# A nanobody against a monooxygenase, substitution by substitution

A leucine projects from a strand of the target, a monooxygenase from Pseudomonadota, offering a nonpolar foothold in a site that also takes in helices and loops. Every structure and every effect on binding described here is computed from a prediction of the complex, not measured.

Target sequence: MSKKAFYVRHHAKPGKREEVKLIWEKYARAYVEGMKGQIYYVYGFDDTDPDVIIAYQLSDGEATSEDFVKQPWFADYQRETAALLAAPSELRSITPQWIKGDTV

Starting nanobody (VHH): EVQLVESGGGLVQAGGSLRLSCAASGFTLSKANSYWYRQAPGKEREWVAAITLTDVISYADSVKGRFTISRDNSKNTVYLQMNSLKPEDTAVYYCNVKDFSGGSRILDYWGQGTQVTVSS

The predicted pose of the binder on its target:
């Protein structure tokens, strides 16, 4: 099974970055903690832009963005998050070409 | 084959209205996030409006109250109703779709754009 990486970038409205994180913790954190097939997940504040959050994850190919958007809480999460963002989030799936420690 | 085809652009006087359409083929819009972007000459492309697969709608501050995004799933088409148009709205308008039905891949599609020109 090919591994996949996912990149999410949120650009919060000025002063709203912490609130965006709190919404993620309210709806998404427990799902992410229990998500099968996830190798690592990083949710971080950009050190340069105080309004930016970047989340990056590596999956073994069975954890999918399709499953994430189908969760019953996703519509509420998306609505509450969108109210705090200056623009829609940047979302990318990435096909890794090399992963340190991977012998395949 | 996936295609996004924008239509409905043209020349309109300030204060007028236009309705843009983005017809999708090769995938289902109800399972995707749909966006309108615009690019004026000499400027970077900017986001205008979004409607998500869960029907969450959002707008850029510059168009809020004047523009309305909608989606007709039976026609697999997303629309942008533009009212009270201003010369500052002059741009090429692009339809963008992020399709989540590709499993672990997020499929990102862009149309070729439609010109909107608002004369004073």
């Amino acid at each position: 099974m090919s591994k996949k990486a996912f990149y999410v970038r949120h650009h919060a409205k000025p002063g709203k970055r912490e609130e965006v994180k709190l919404i993620w913790e309210k709806y998404a954190r427990a799902y992410v903690e229990g998500m099968k097939g996830q190798i690592y997940y990083v949710y971080g504040f950009d050190d340069t832009d105080p309004d930016v959050i970047i989340a990056y994850q590596l999956s073994d190919g069975e954890a999918t963005s399709e499953d994430f958007v189908k969760q019953p809480w996703f519509a509420d999460y998306q609505r509450e998050t969108a109210a705090l963002l200056a623009a829609p989030s940047e979302l990318r799936s990435i096909t890794p070409q090399w992963i340190k420690g991977d012998t395949v | 084959e996936v295609q996004l085809v924008e239509s409905g652009g043209g020349l309109v006087q300030a204060g007028g209205s236009l309705r843009l359409s983005c017809a999708a083929s090769g995938f289902t819009l109800s399972k995707a996030n749909s966006y309108w972007y615009r690019q004026a000459p000499g400027k970077e492309r900017e986001w205008v409006a979004a409607i998500t697969l869960t029907d969450v709608i959002s707008y850029a501050d510059s168009v809020k109250g004047r523009f309305t995004i909608s989606r007709d799933n039976s026609k697999n088409t997303v629309y942008l109703q533009m009212n009270s148009l201003k010369p500052e709205d002059t741009a090429v308008y692009y339809c963008n779709v992020k399709d989540f039905s590709g499993g672990s891949r997020i499929l990102d599609y862009w149309g070729q754009g439609t010109q909107v020109t608002v004369s004073s």

Numbering runs sequentially along each chain, not by an antibody scheme. That leucine is the target's Leu91, and the binder's CDR3 gathers around it. CDR2 faces the target's helical residues from Val69 to Arg79, while the binder's Tyr35 and Trp47 rest on the target loop bearing Pro88.

## Design 1: T54F

The binder's Thr54, in CDR2, lies against target Phe74 and Ala75 and hydrogen-bonds to Gln78. With phenylalanine, the modelled interface deteriorates. The ring reaches target Val69 as well, but the Gln78 bond goes, along with the contacts from binder Leu53 to Val69 and binder Gly103 to target Glu66. It is probably bulky enough to displace its neighbours.

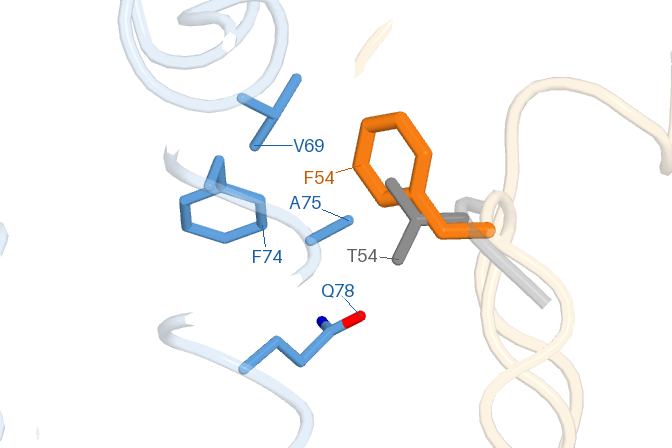
T54F, with the old side chain gray, the new one orange, and target Val69, Phe74, Ala75 and Gln78 blue. In every panel, a dashed line is a polar contact in that particular model; the text follows the consensus of the predictions, so the two can differ.

## Design 2: I106W

In CDR3, Ile106 touches target Ser65 and Leu91, and its backbone hydrogen-bonds to Ser93. The predicted effect of tryptophan is negative. It spreads across target Phe6, Leu91, Arg92 and Ser93, but CDR3 loses its backbone bonds to Ser93 and Glu66. Accommodating the indole may pull the loop out of register.

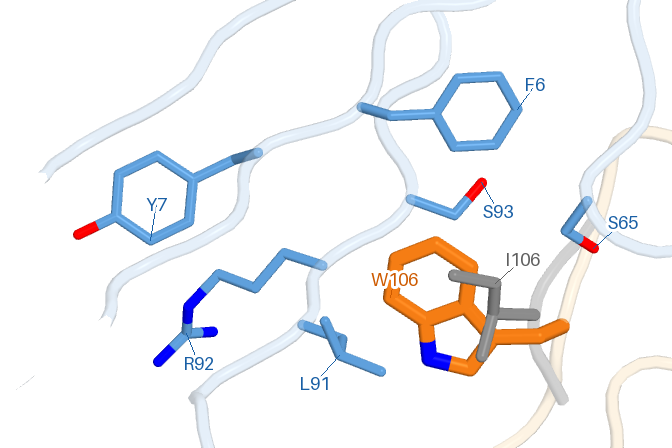
I106W beside target Phe6, Ser65, Leu91, Arg92 and Ser93.

## Design 3: K98Y

Lys98 of CDR3 leans on target Leu91. Tyrosine here makes the modelled interface deteriorate. It meets the same leucine and nothing new, so the contacts leave the result unexplained.

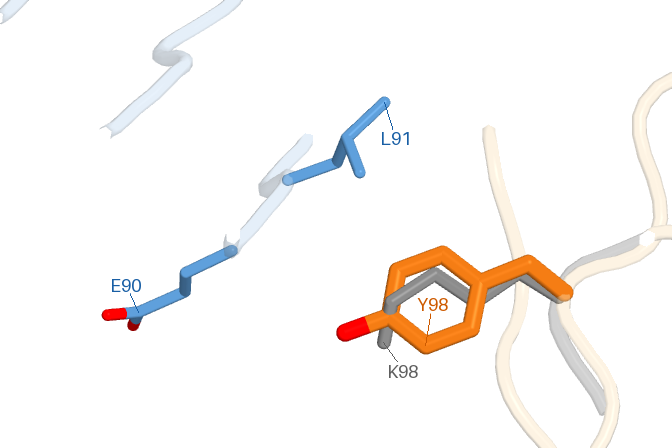
K98Y with target Glu90 and Leu91.

## Design 4: T54V

Valine replaces the hydroxyl of binder Thr54, which bonds to target Gln78, with a methyl group. The modelled interface improves, and T54V enters the parent sequence. Val54 stays against target Phe74 and Ala75, although the Gln78 bond and CDR3's backbone bond to Glu66 disappear. A compact, fully nonpolar side chain seems to suit this patch.

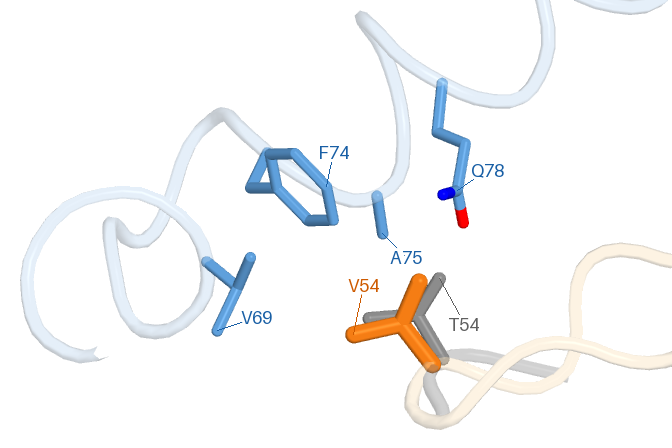
T54V among target Val69, Phe74, Ala75 and Gln78.

## Design 5: F100K and R105M

In the parent's CDR3, Phe100 sits against target Leu91, while Arg105 only grazes target Lys4 and Ser93. Together the substitutions have a strongly negative predicted effect. The nanobody can no longer be placed reliably, so there are no new contacts to read. A charge beside the leucine is a plausible cause, but the pair does not isolate it.

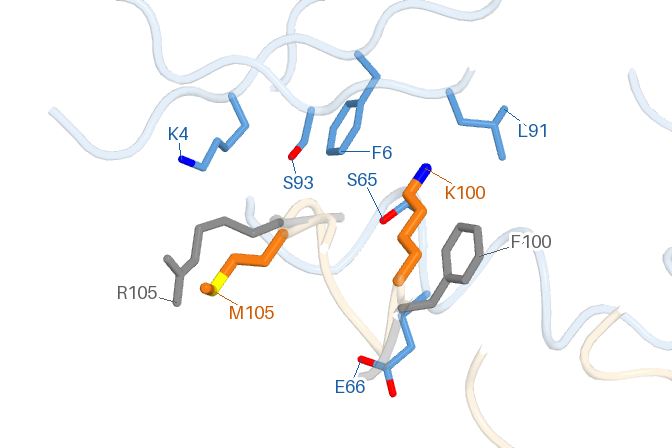
F100K and R105M laid onto the parent's pose, near target Lys4, Leu91 and Ser93.

## Design 6: F100D

Here binder Phe100 alone changes, trading its ring on target Leu91 for a short carboxylate. The modelled interface deteriorates sharply, again with no dependable arrangement of the chains. This suggests that the ring's nonpolar cover matters, and that a charge is costly to bury in its place.

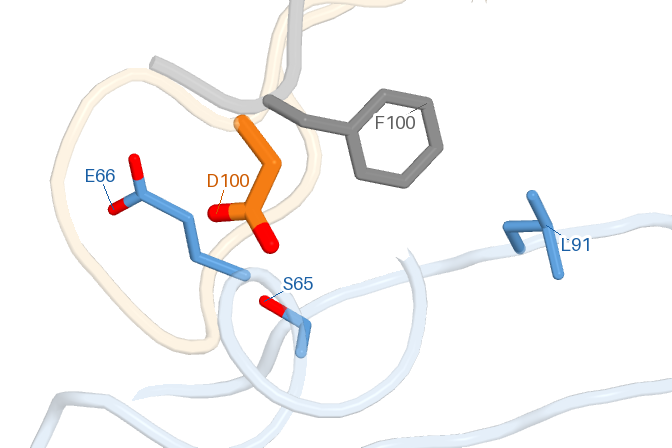
F100D laid onto the parent's pose, with target Ser65, Glu66 and Leu91.

## Design 7: K98Y

The substitution returns on the Val54 parent, where binder Lys98 makes only marginal contact with target Leu91. Its predicted effect is again negative. Tyr98 settles against Leu91 and adds a hydrogen bond to target Arg92, so the contacts look richer and do not account for the decline.

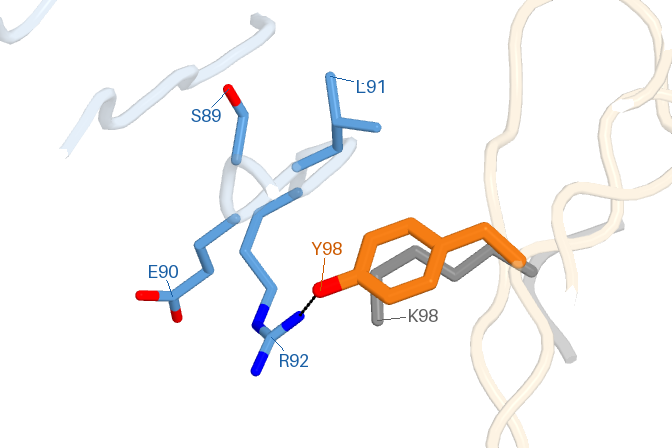
K98Y alongside target Ser89, Glu90, Leu91 and Arg92.

## Design 8: V56T

Val56 of CDR2 lies along target Gln78 and Arg79. With the similarly shaped threonine, the modelled interface deteriorates. Only the Arg79 contact remains. Both target residues have polar tips on hydrocarbon stems, and those stems probably prefer a methyl to a hydroxyl.

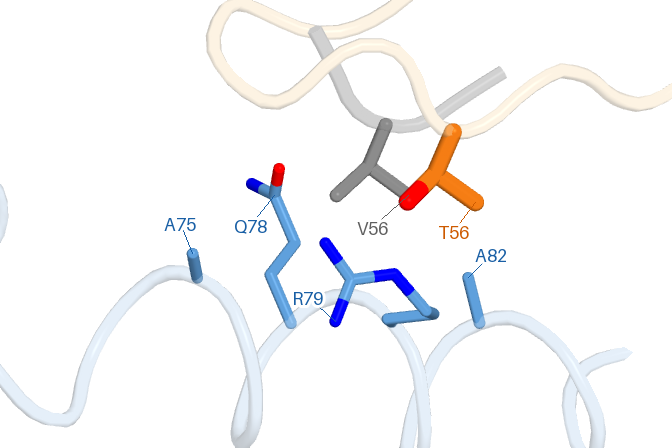
V56T with target Ala75, Gln78, Arg79 and Ala82.

## Design 9: N33L and G103A

Asn33 in CDR1 brushes target Gln78 and Leu91, and Gly103 in CDR3 just reaches target Glu66. The predicted effect is strongly negative. Both new side chains remain peripheral, with Ala103 also skimming target Thr64, so contacts offer little explanation. Glycine and asparagine allow unusual backbone angles, and either replacement might disturb a loop's shape.

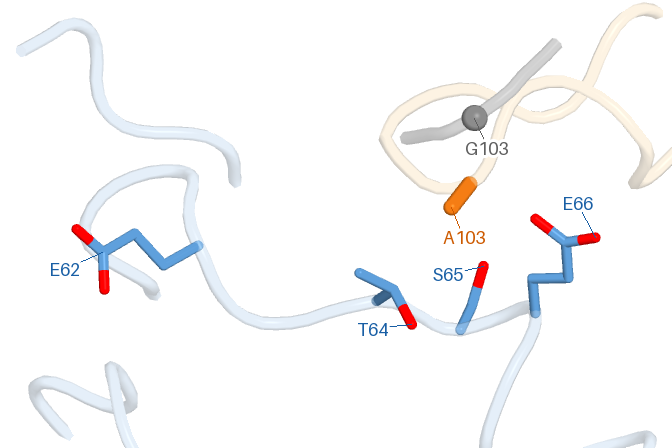
G103A near target Glu62, Thr64, Ser65 and Glu66.

## Design 10: R105T and I106T

Binder Arg105 lies at the fringe of target Lys4 and Ser93, whereas its neighbour Ile106 presses on Leu91 and Ser93 and bonds to the latter through its backbone. With two threonines, the modelled interface deteriorates badly. Only glancing contacts remain: Thr105 with target Phe6, Ala63 and Ser65, and Thr106 with Phe6, Leu91 and Ser93. The backbone bond is gone, suggesting that the pair loosens CDR3 from the strand.

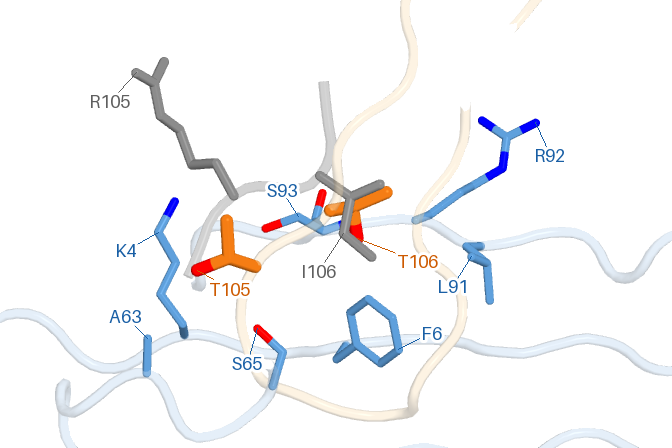
R105T and I106T with target Lys4, Phe6, Ser65, Leu91 and Ser93.

## Design 11: Y35L and V56A

Two binder side chains shrink: Tyr35 of CDR1, on target Pro88, and Val56, on target Gln78 and Arg79. The predicted effect is large and negative, and no trustworthy placement emerges. Aromatic rings stack well on proline, and alanine has less reach than valine, so either loss could contribute.

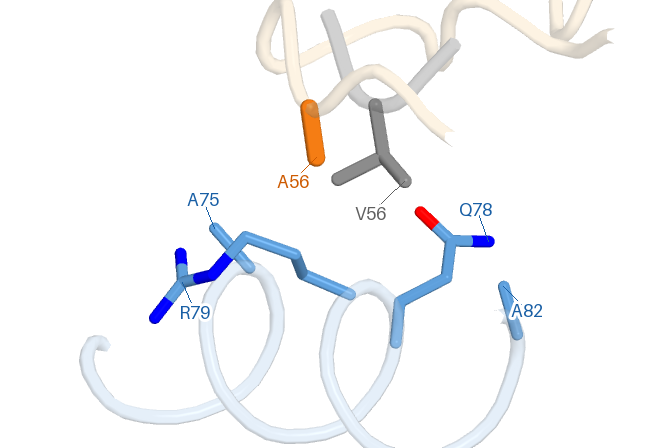
V56A beside target Ala75, Gln78, Arg79 and Ala82.

## Design 12: G103H

Binder Gly103, in faint contact with target Glu66, gains an imidazole side chain. The modelled interface is essentially unchanged, and the parent sequence is retained. His103 merely skirts target Thr64 and Glu66. There appears to be room here, which argues against a strict need for glycine as the explanation of design 9.

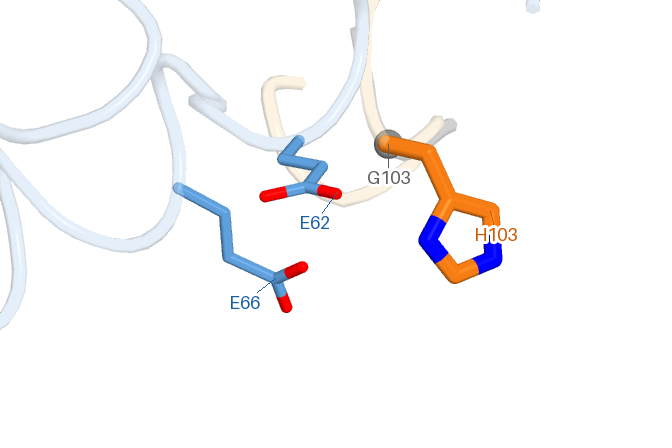
G103H with target Glu62 and Glu66.

## Design 13: S104T and I106T

In CDR3, Ser104 meets target Lys4, and Ile106 holds target Leu91 and Ser93. The modelled interface deteriorates severely, leaving the nanobody's position uncertain. Because I106T is shared with design 10, a smaller, polar residue beside Leu91 is the natural suspect, though neither design tests it alone.

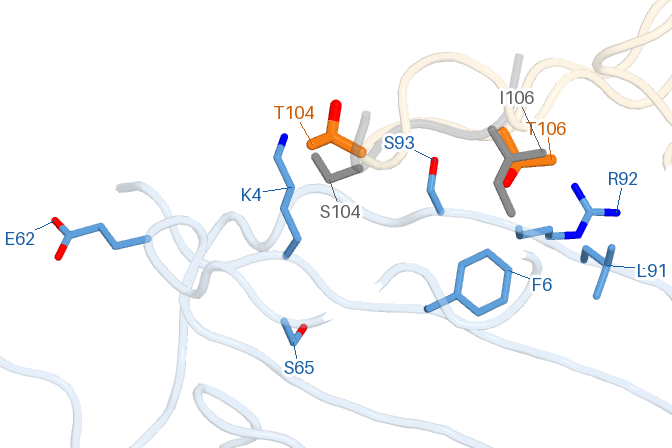
S104T and I106T near target Lys4, Phe6, Leu91 and Ser93.

## Design 14: L53E

Leu53 of CDR2 rests on target Val69. Glutamate has a negative predicted effect. It hardly reaches the valine, which offers a carboxylate no partner and presumably cannot repay the cost of stripping away its water.

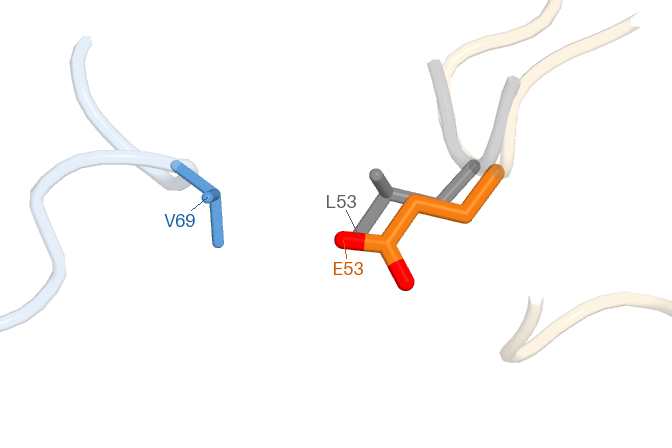
L53E next to target Val69.

## Design 15: A50L and I106L

Ala50 in CDR2 scarcely reaches target Pro88, while binder Ile106 sits on target Leu91 and Ser93. With leucine at both positions the modelled interface improves, and both join the parent sequence. Leu50 now lies firmly against Pro88. Leu106 contacts target Phe6 and Leu91 and keeps its backbone bond to Ser93, and binder Gly103 regains its bond to target Glu66. Better nonpolar filling is the likely reason, though the credit cannot be divided.

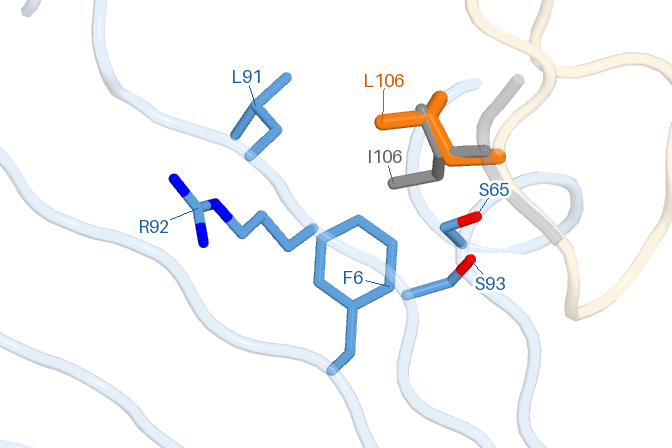
I106L among target Phe6, Ser65, Leu91, Arg92 and Ser93.

## Design 16: V54I

Binder Val54, now touching target Phe74, Ala75 and Gln78, grows by one carbon. The predicted effect is strongly negative. Ile54 keeps all three contacts, while binder Gly103 loses its bond to target Glu66. That bond also vanishes with T54V, so its loss is not a sufficient explanation. A tight size limit would fit both this result and T54F.

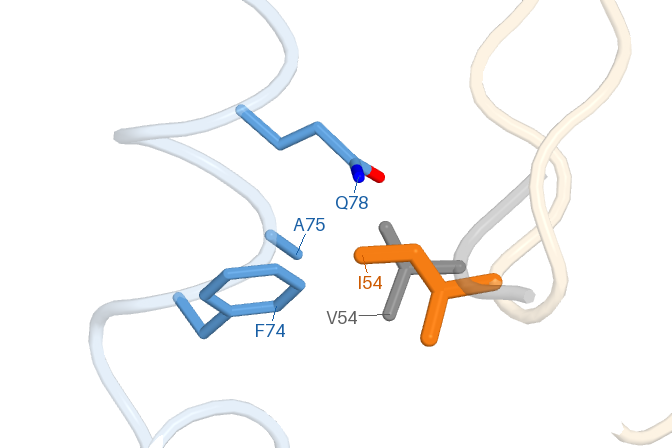
V54I against target Phe74, Ala75 and Gln78.

## Design 17: T52Y

Thr52 of CDR2 both touches and hydrogen-bonds to target Gln78. With tyrosine the predicted effect is about neutral, and the parent keeps threonine. The ring loses the bond but spans target Gln78 and Ala82, so the added surface may offset the loss.

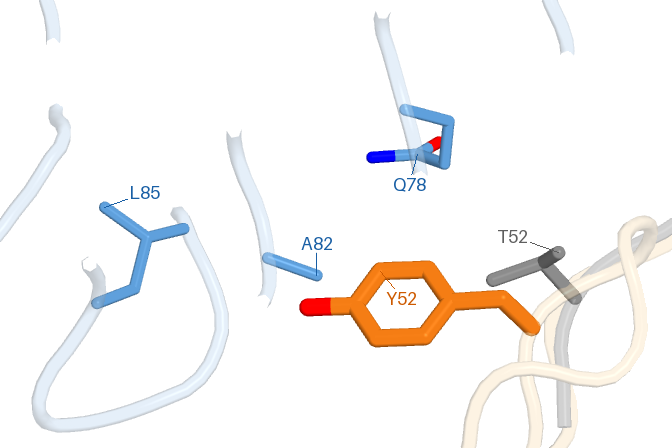
T52Y with target Gln78, Ala82 and Leu85.

## Design 18: S58T

Ser58 of CDR2 has no consistent contact with the target. With threonine the modelled interface improves, and the substitution is kept. Thr58 only brushes target Ala82, too little to explain the gain with confidence. Its branched side chain may help steady the local backbone.

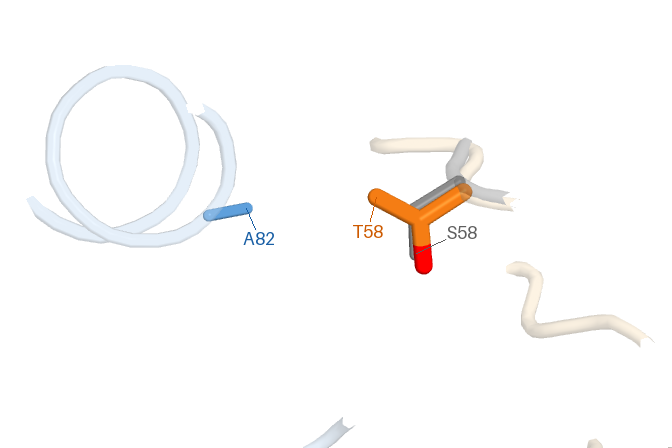
S58T near target Ala82.

## The resulting nanobody

The best design overall is design 18, carrying A50L, T54V, S58T and I106L. Its interface is confidently predicted and greatly improved over the modelled starting complex.

Final sequence: EVQLVESGGGLVQAGGSLRLSCAASGFTLSKANSYWYRQAPGKEREWVALITLVDVITYADSVKGRFTISRDNSKNTVYLQMNSLKPEDTAVYYCNVKDFSGGSRLLDYWGQGTQVTVSS

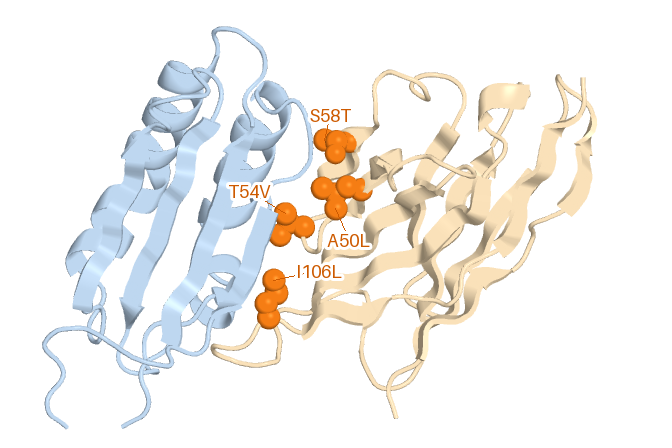
The final complex, with the target pale blue, the binder pale orange and the side chains that differ from the start as orange spheres.

## What this target wants from a binder

The predictions favor closely fitted nonpolar side chains in three areas. Around target Leu91, they favor the binder's Phe100 and an aliphatic residue at 106, finally leucine, whose backbone bonds to target Ser93. Around target Pro88, the preferred design places its aromatic Tyr35 and Trp47 together with Leu50, although none is tested alone. Along the helices, the predictions favor binder Leu53 on target Val69, a compact Val54 on Phe74 and Ala75, and Val56 on Gln78 and Arg79.

Elsewhere on the binder, threonine is preferred to serine at 58, while tyrosine at 52 and histidine at 103 are tolerated. The predictions argue against charge at 53 or 100, threonine at 56 and probably at 106, and extra bulk in the form of isoleucine or phenylalanine at 54, tyrosine at 98 or tryptophan at 106.